Student: The target is a DUF3467 domain-containing protein from Myxococcota.

Target sequence: MDQQNPPNAPPADITIKAEDEVAKGRFSNLAQVGSSFDSFVLDFAFVQGRAGWLLSRILLSPAHAKRFHAALGETLARHEARFGPIEPPPTIQ

Starting minibinder: MLSKKEKEELAKEFKEVKKEIKDILSSIFESFGANDEFENALVLDPEFVKELLSYYRRLAKILKKLGGKGKDKEMLGIDLSSISYKQFKRYFG

Computed backbone of the complex, before any changes:
């Protein structure tokens, strides 16, 4: 009688859970992007007056960071196609 | 034509405003733990950039009156919305 091998397939679906604080999101007006050989760091903060709060620090593999950059660019292009160009940042005259 | 006293007052103001920008950016980079081992850059929301740009425009007006050249003129060409730690050290450090 054959015995079933242990399953080695991934789960059929993925459930992503978030605590209420994370799920409602937070506005960020300051970020830092950094990289080392084997990781990228994405930091998001909020600054008001002289006070600031680090809201998240996310580490991505270089491959994942590259895909994230592409996805953000694609999403921005679609946004501009629907709503018009995003105003560029102010510059020195 | 600017008098010697007027030139000295403008140079003092330039130094004071530049120091204000330096203190703000230094605090931000230090809070993120920026160092020479990372390739890093800040990403500033446009509303935050507007605040820094008022200082930059003031520096630009002063430098134009004084006829300044070199690093101070190069500094005014930086895109503040994405300044790197390397640029910060070069021009403000």
């Amino acid at each position: 009688m054959d015995q079933q091998n242990p399953p080695n397939a991934p789960p059929a679906d993925i459930t992503i859970k978030a605590e209420d604080e994370v799920a409602k999101g937070r506005f960020s007006n300051l970020a830092q992007v950094g990289s080392s050989f084997d990781s990228f760091v994405l930091d998001f903060a909020f600054v008001q007056g002289r006070a600031g709060w680090l809201l998240s620090r996310i580490l991505l593999s270089p491959a994942h960071a590259k895909r994230f950059h592409a996805a953000l660019g694609e999403t921005l292009a679609r946004h501009e196609a629907r709503f018009g160009p995003i105003e560029p940042p102010p510059t020195i005259q | 034509m600017l008098s010697k006293k007027e030139k000295e007052e403008l140079a003092k103001e330039f130094k004071e405003v530049k120091k204000e920008i330096k203190d703000i950016l230094s605090s931000i980079f230090e809070s993120f733990g920026a160092n020479d081992e990372f390739e890093n850059a800040l990403v500033l929301d446009p509303e935050f950039v507007k605040e820094l740009l008022s200082y930059y425009r003031r520096l630009a007006k002063i430098l134009k009156k004084l006829g300044g050249k070199g690093k101070d003129k190069e500094m005014l060409g930086i895109d503040l919305s994405s300044i790197s730690y390397k640029q910060f050290k070069r021009y403000f450090g």

All structures and binding effects here are predicted by computation, not measured.

What happens with tyrosine in place of the binder's Phe32 and proline in place of Ala41?

Tutor: Predicted binding is much weaker, and no reliable pose emerges. Phe32 lies against the target's Leu30, Ala31, Gln32, Asp43 and Ala45, where an added hydroxyl may be hard to bury. Ala41, in the binder's strand, hydrogen-bonds backbone to backbone with target Val33, and proline lacks the amide hydrogen used in strand pairing. Either mutation could be responsible.

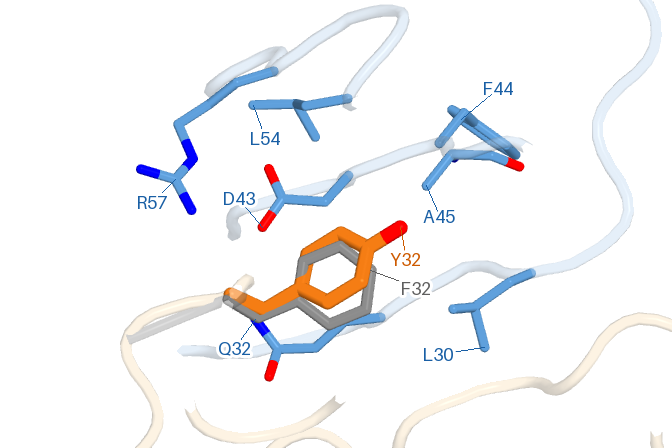
Tyrosine in place of Phe32, overlaid on the earlier pose near target Leu30, Gln32 and Asp43, with the old side chain gray, the new one orange and target residues blue. Only one of the repeated predictions is pictured each time, with dashes for its possible hydrogen bonds; the text follows the consensus of the predictions, so the two can differ.

Student: What about histidine in place of Phe38 and arginine in place of Tyr56?

Tutor: Predicted binding is about the same. Loop residue Phe38 only grazes target Gly34 and Ser35, whereas histidine rests on Ser36. In the second helix, arginine largely gives up the tyrosine's contact with target Ile92, while binder Asn40 trades packing for a hydrogen bond to target Gln32. These shifts may offset each other. The starting design remains the running best.

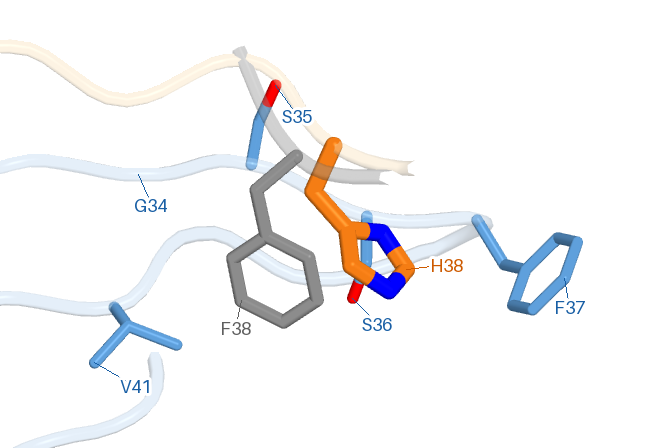
Histidine in place of Phe38, beside target Gly34, Ser35 and Ser36.

Student: And asparagine in place of Glu39, glutamine in place of Leu44 and tyrosine in place of Ala60?

Tutor: Predicted binding is far weaker, with no dependable pose. Originally, Glu39 makes a backbone hydrogen bond with target Ser35, Leu44 leans on target Leu30, and Ala60 brushes target Ile92. A polar amide against the hydrophobic Leu30 is a plausible cost, though tyrosine's bulk could also interfere.

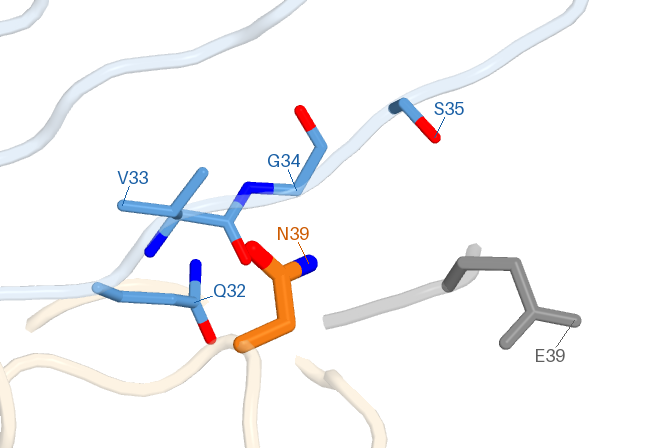
Asparagine in place of Glu39, overlaid on the earlier pose near target Gly34 and Ser35.

Student: How does tyrosine in place of Phe32 fare with threonine in place of Leu53?

Tutor: The pair weakens predicted binding and leaves the pose uncertain. Leu53, in the second helix, covers Pro90, Thr91 and Ile92 in the target's tail, and threonine offers that largely nonpolar patch less hydrocarbon. Both designs with Tyr32 lose ground, which casts suspicion on its hydroxyl without isolating it.

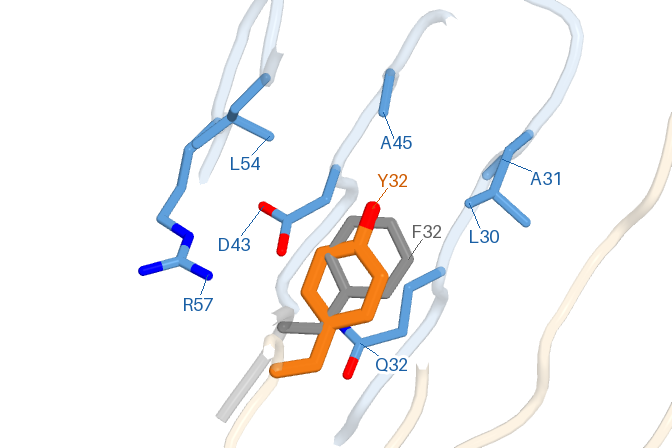
Tyrosine in place of Phe32, among target Leu30, Gln32, Asp43 and Ala45.

Student: What about asparagine in place of Glu39 with serine in place of Asn40?

Tutor: Predicted binding is stronger. Ser40 keeps the old contact with target Gln32 and adds a hydrogen bond, which suits a small hydroxyl beside an amide. Asn39 loses the backbone bond to target Ser35 and just skims Gly34, but binder Phe38 now reaches target Val41. The credit is shared, and both mutations enter the running best.

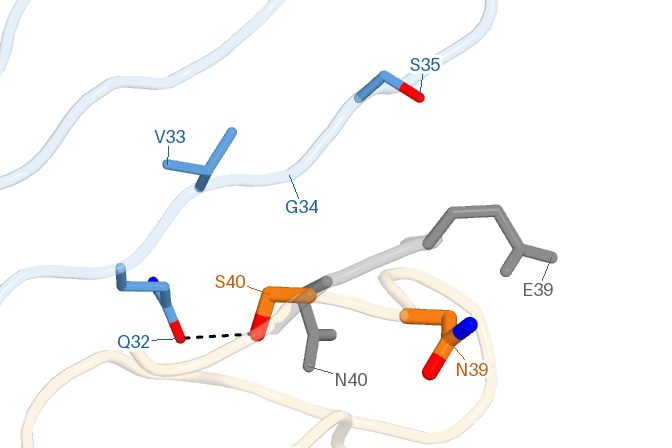
Serine in place of Asn40 and asparagine in place of Glu39, along target Gln32 to Ser35.

Student: And phenylalanine in place of Leu44 with methionine in place of Phe48?

Tutor: This design has stronger predicted binding and becomes the running best. Phe44 keeps the strand's contact with target Leu30, using a broader surface. In the second helix, position 48 shifts from Leu30 to target Asn29 and Val47. Perhaps the ring covers Leu30 while flexible methionine fits alongside.

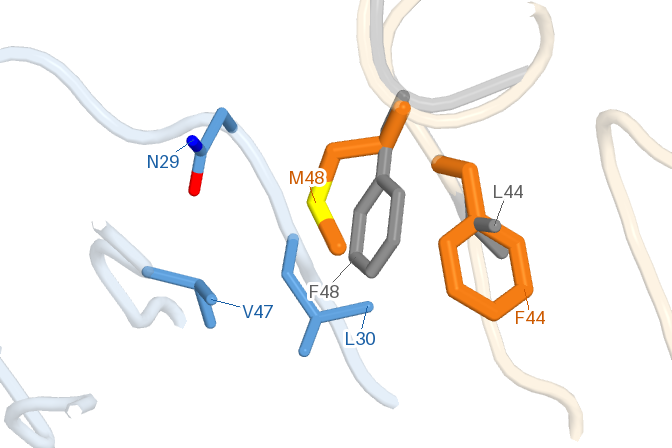
Methionine in place of Phe48 and phenylalanine in place of Leu44, near target Asn29, Leu30 and Val47.

Student: What comes of methionine in place of Phe32, valine in place of Leu53 and glutamine in place of Tyr56?

Tutor: Together they strengthen predicted binding. Met32, in the first helix, gives up target Ala45 but still meets Leu30, Gln32 and Asp43, and its backbone now hydrogen-bonds to target Gln32 as well as Arg57. Val53 and Gln56 keep their predecessors' contacts with the tail. Binder Leu42 and Met48 gain contact with target Leu30, and binder Pro46 with target Pro89, although Asn39's intermittent backbone bond to target Ser35 is lost. Smaller side chains may let the surfaces settle closer. All three mutations join the running best.

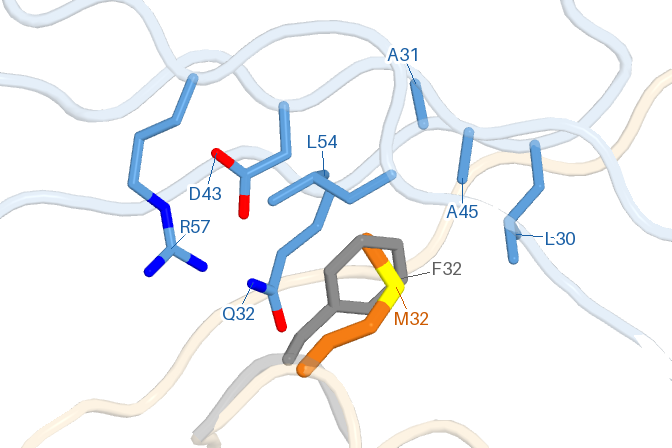
Methionine in place of Phe32, among target Leu30, Gln32, Asp43 and Arg57.

Student: What about asparagine in place of Met32 and alanine in place of the binder's Arg57?

Tutor: Predicted binding becomes much weaker, and the binder has no trustworthy placement. Asparagine is short and polar, probably a poor substitute for methionine against target Leu30. Alanine cannot reproduce the arginine's hydrogen bond to the backbone of target Thr91, nor its reach along Ile92.

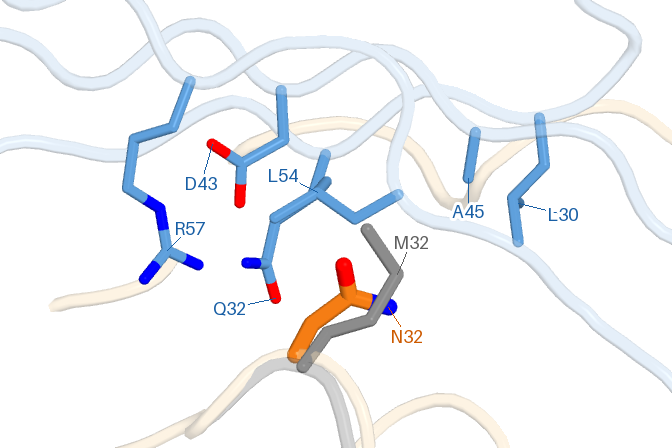
Asparagine in place of Met32, overlaid on the earlier pose near target Leu30, Gln32 and Asp43.

Student: And isoleucine in place of Phe44 with asparagine in place of Gln56?

Tutor: Predicted binding is weaker. Asn56 still meets target Ile92, but Ile44 only skims Asn29 and the Leu30 that phenylalanine covered. Binder Leu42 also leaves Leu30, though Val43 gains target Ala31. Since leucine and phenylalanine both reach Leu30 from position 44, shape seems to matter as well as hydrophobicity.

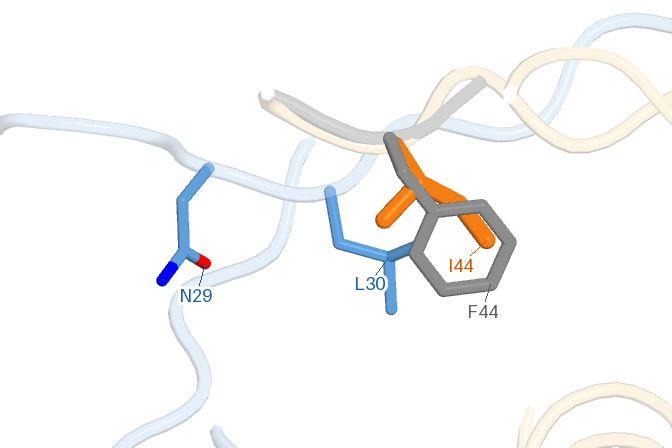
Isoleucine in place of Phe44, beside target Asn29 and Leu30.

Student: How about phenylalanine in place of Met32, asparagine in place of Val53 and tryptophan in place of Gln56?

Tutor: The result is weaker predicted binding. Phe32 adds target Ala45 and Leu54 but drops the backbone bond to Gln32. Trp56 stays on target Ile92, while polar Asn53 hardly engages the tail that valine covered. Binder Leu42 and Met48 lose target Leu30, and Pro46 loses target Pro89. Gains at target Ser35 and Ala31 apparently do not compensate.

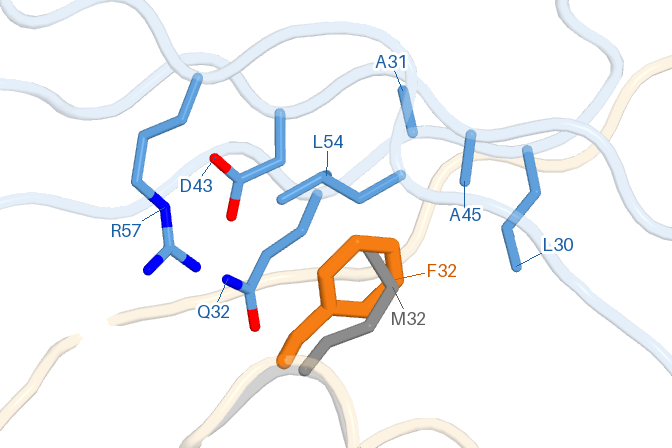
Phenylalanine in place of Met32, among target Leu30, Gln32, Ala45 and Leu54.

Student: What do leucine in place of Asp45 and phenylalanine in place of Leu76 do?

Tutor: They weaken predicted binding. Just past the binder's strand, Leu45 keeps aspartate's backbone bond and packing with target Asn29 and adds Phe27. Position 76, in the third helix, only grazes target Ile92 either way. The cost may lie along the tail, where binder Val53, Arg57 and Ser81 lose packing with Thr91, Ile92 and Pro89, respectively.

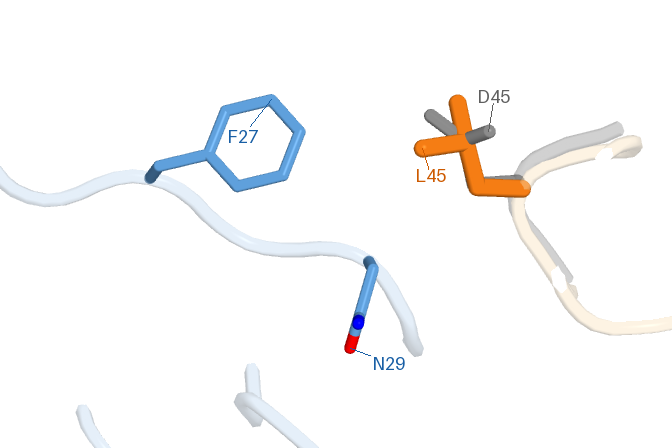
Leucine in place of Asp45, beside target Phe27 and Asn29.

Student: And valine in place of Leu42 with isoleucine in place of Val53?

Tutor: Predicted binding comes out weaker. The shorter Val42 still touches target Gln32 but no longer reaches Leu30. Ile53 keeps target Pro90 while losing Thr91 and Ile92. Both mutations preserve hydrophobic character, so the likely problem is fit.

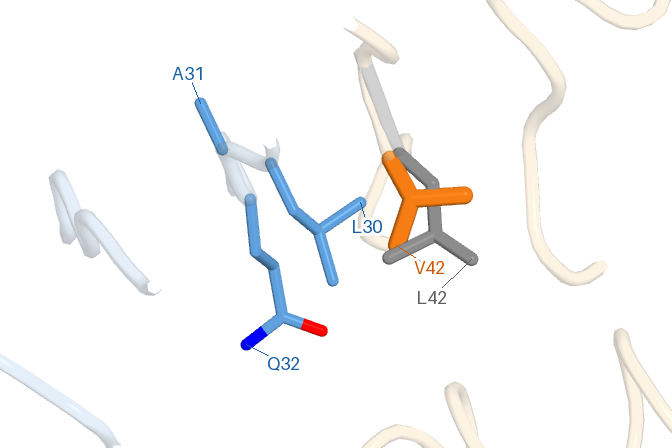
Valine in place of Leu42, near target Leu30, Ala31 and Gln32.

Student: What if valine in place of Leu42 comes with glutamine in place of Asp45?

Tutor: Here too, predicted binding is weaker. Val42 again loses target Leu30, while Gln45 keeps the contacts with target Asn29 and adds Phe27. The repeated loss suggests that leucine's length matters. However, both replacements for Asp45 also appear in designs that lose ground, so aspartate may contribute something the contacts do not show.

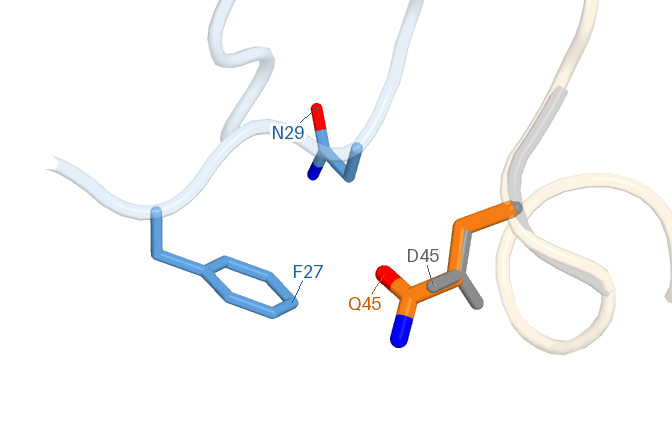
Glutamine in place of Asp45, beside target Phe27 and Asn29.

Student: What about leucine in place of Val43 and phenylalanine in place of Leu76?

Tutor: Predicted binding weakens. Leu43 keeps the backbone bond to target Ala31 and adds packing there, and Phe76 meets target Ile92 more fully than leucine does. The contacts do not explain this result. Valine's preference for strands, or crowding by the new ring, might.

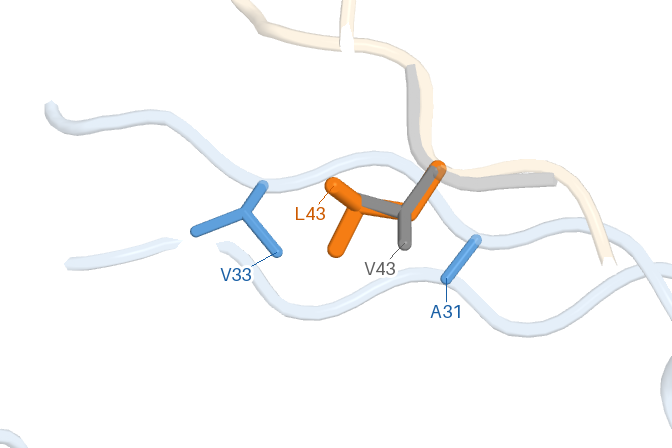
Leucine in place of Val43, near target Ala31 and Val33.

Student: And asparagine in place of both Met32 and Val43?

Tutor: Predicted binding is far weaker, without a credible pose. Position 32 again loses the nonpolar side chain that meets target Leu30. At position 43, asparagine favors strands less than valine and may disturb the pairing with target Ala31. Both designs with Asn32 fare very poorly, though neither carries it alone.

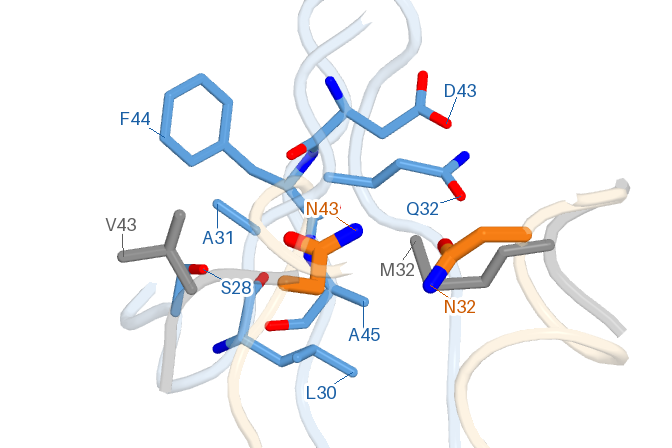
Asparagine in place of Met32 and Val43, overlaid on the earlier pose near target Leu30, Ala31 and Gln32.

Student: How do serine in place of Ala41 and glutamate in place of Ala60 fare?

Tutor: Predicted binding hardly changes. Ser41 preserves the backbone bond with target Val33, as proline may not. Glu60 brushes target Gln93 in addition to Ile92. Binder Val53 and Arg57 lose their contacts with target Thr91 at no clear net cost. The running best stays as it is.

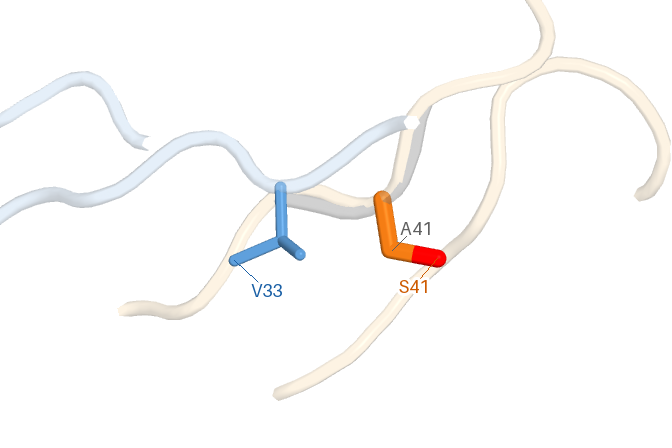
Serine in place of Ala41, opposite target Val33.

Student: What about lysine in place of the binder's Arg57 and arginine in place of Ser81?

Tutor: Predicted binding is essentially unchanged. Lys57 makes no lasting contact where arginine meets target Thr91 and Ile92. Arg81, in a loop, only skims target Pro90, whereas serine rests on Pro89. Binder Pro46, Val49 and Val53 also lose tail contacts. Some of these evidently can be spared, which makes Asn32 the likelier problem in the earlier design with Ala57.

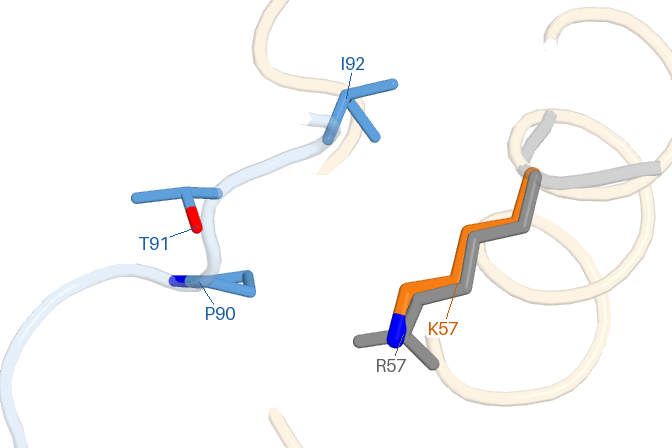
Lysine in place of binder Arg57, near target Pro90, Thr91 and Ile92.

Student: Which design is best overall?

Tutor: It is the one carrying Met32, Asn39, Ser40, Phe44, Met48, Val53 and Gln56. Its predicted binding is far stronger than the starting design's, and its interface is modelled with confidence.

Final sequence: MLSKKEKEELAKEFKEVKKEIKDILSSIFESMGANDEFNSALVFDPEMVKELVSYQRRLAKILKKLGGKGKDKEMLGIDLSSISYKQFKRYFG

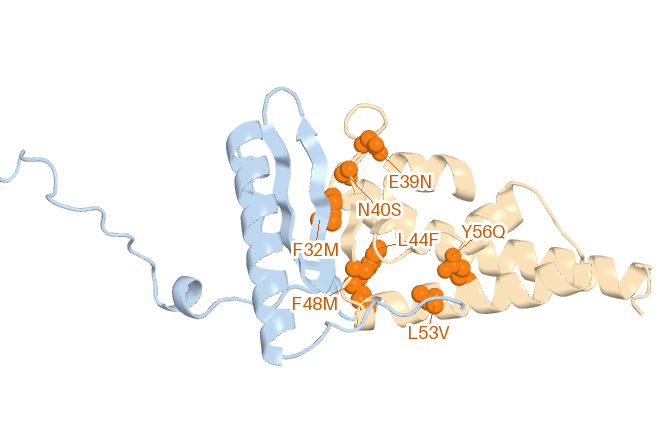
The final complex, with the target pale blue, the binder pale orange and side chains that differ from the start as orange spheres.

Student: What does this target want from a binder?

Tutor: The predictions favor a strand whose backbone pairs through binder positions 41, 43 and 45 with target Val33, Ala31 and Asn29. Alanine or serine suits 41, with valine at 43 and aspartate at 45. Target Leu30 is best surrounded by nonpolar side chains with enough reach: Met32, Leu42, Phe44 and Met48. Beside them, Ser40 offers target Gln32 a hydrogen bond.

Along the target's tail, from Pro89 to Ile92, the predictions favor compact, nonpolar Val53, supported by Pro46, Val49 and Gln56. Positions 57 and 81 appear more forgiving.

They disfavor tyrosine or asparagine at 32, proline in the strand, polar residues at 43, 44 or 53, valine at 42, isoleucine at 44 and phenylalanine at 76. Because these mutations all come in combinations, each individual preference remains an inference.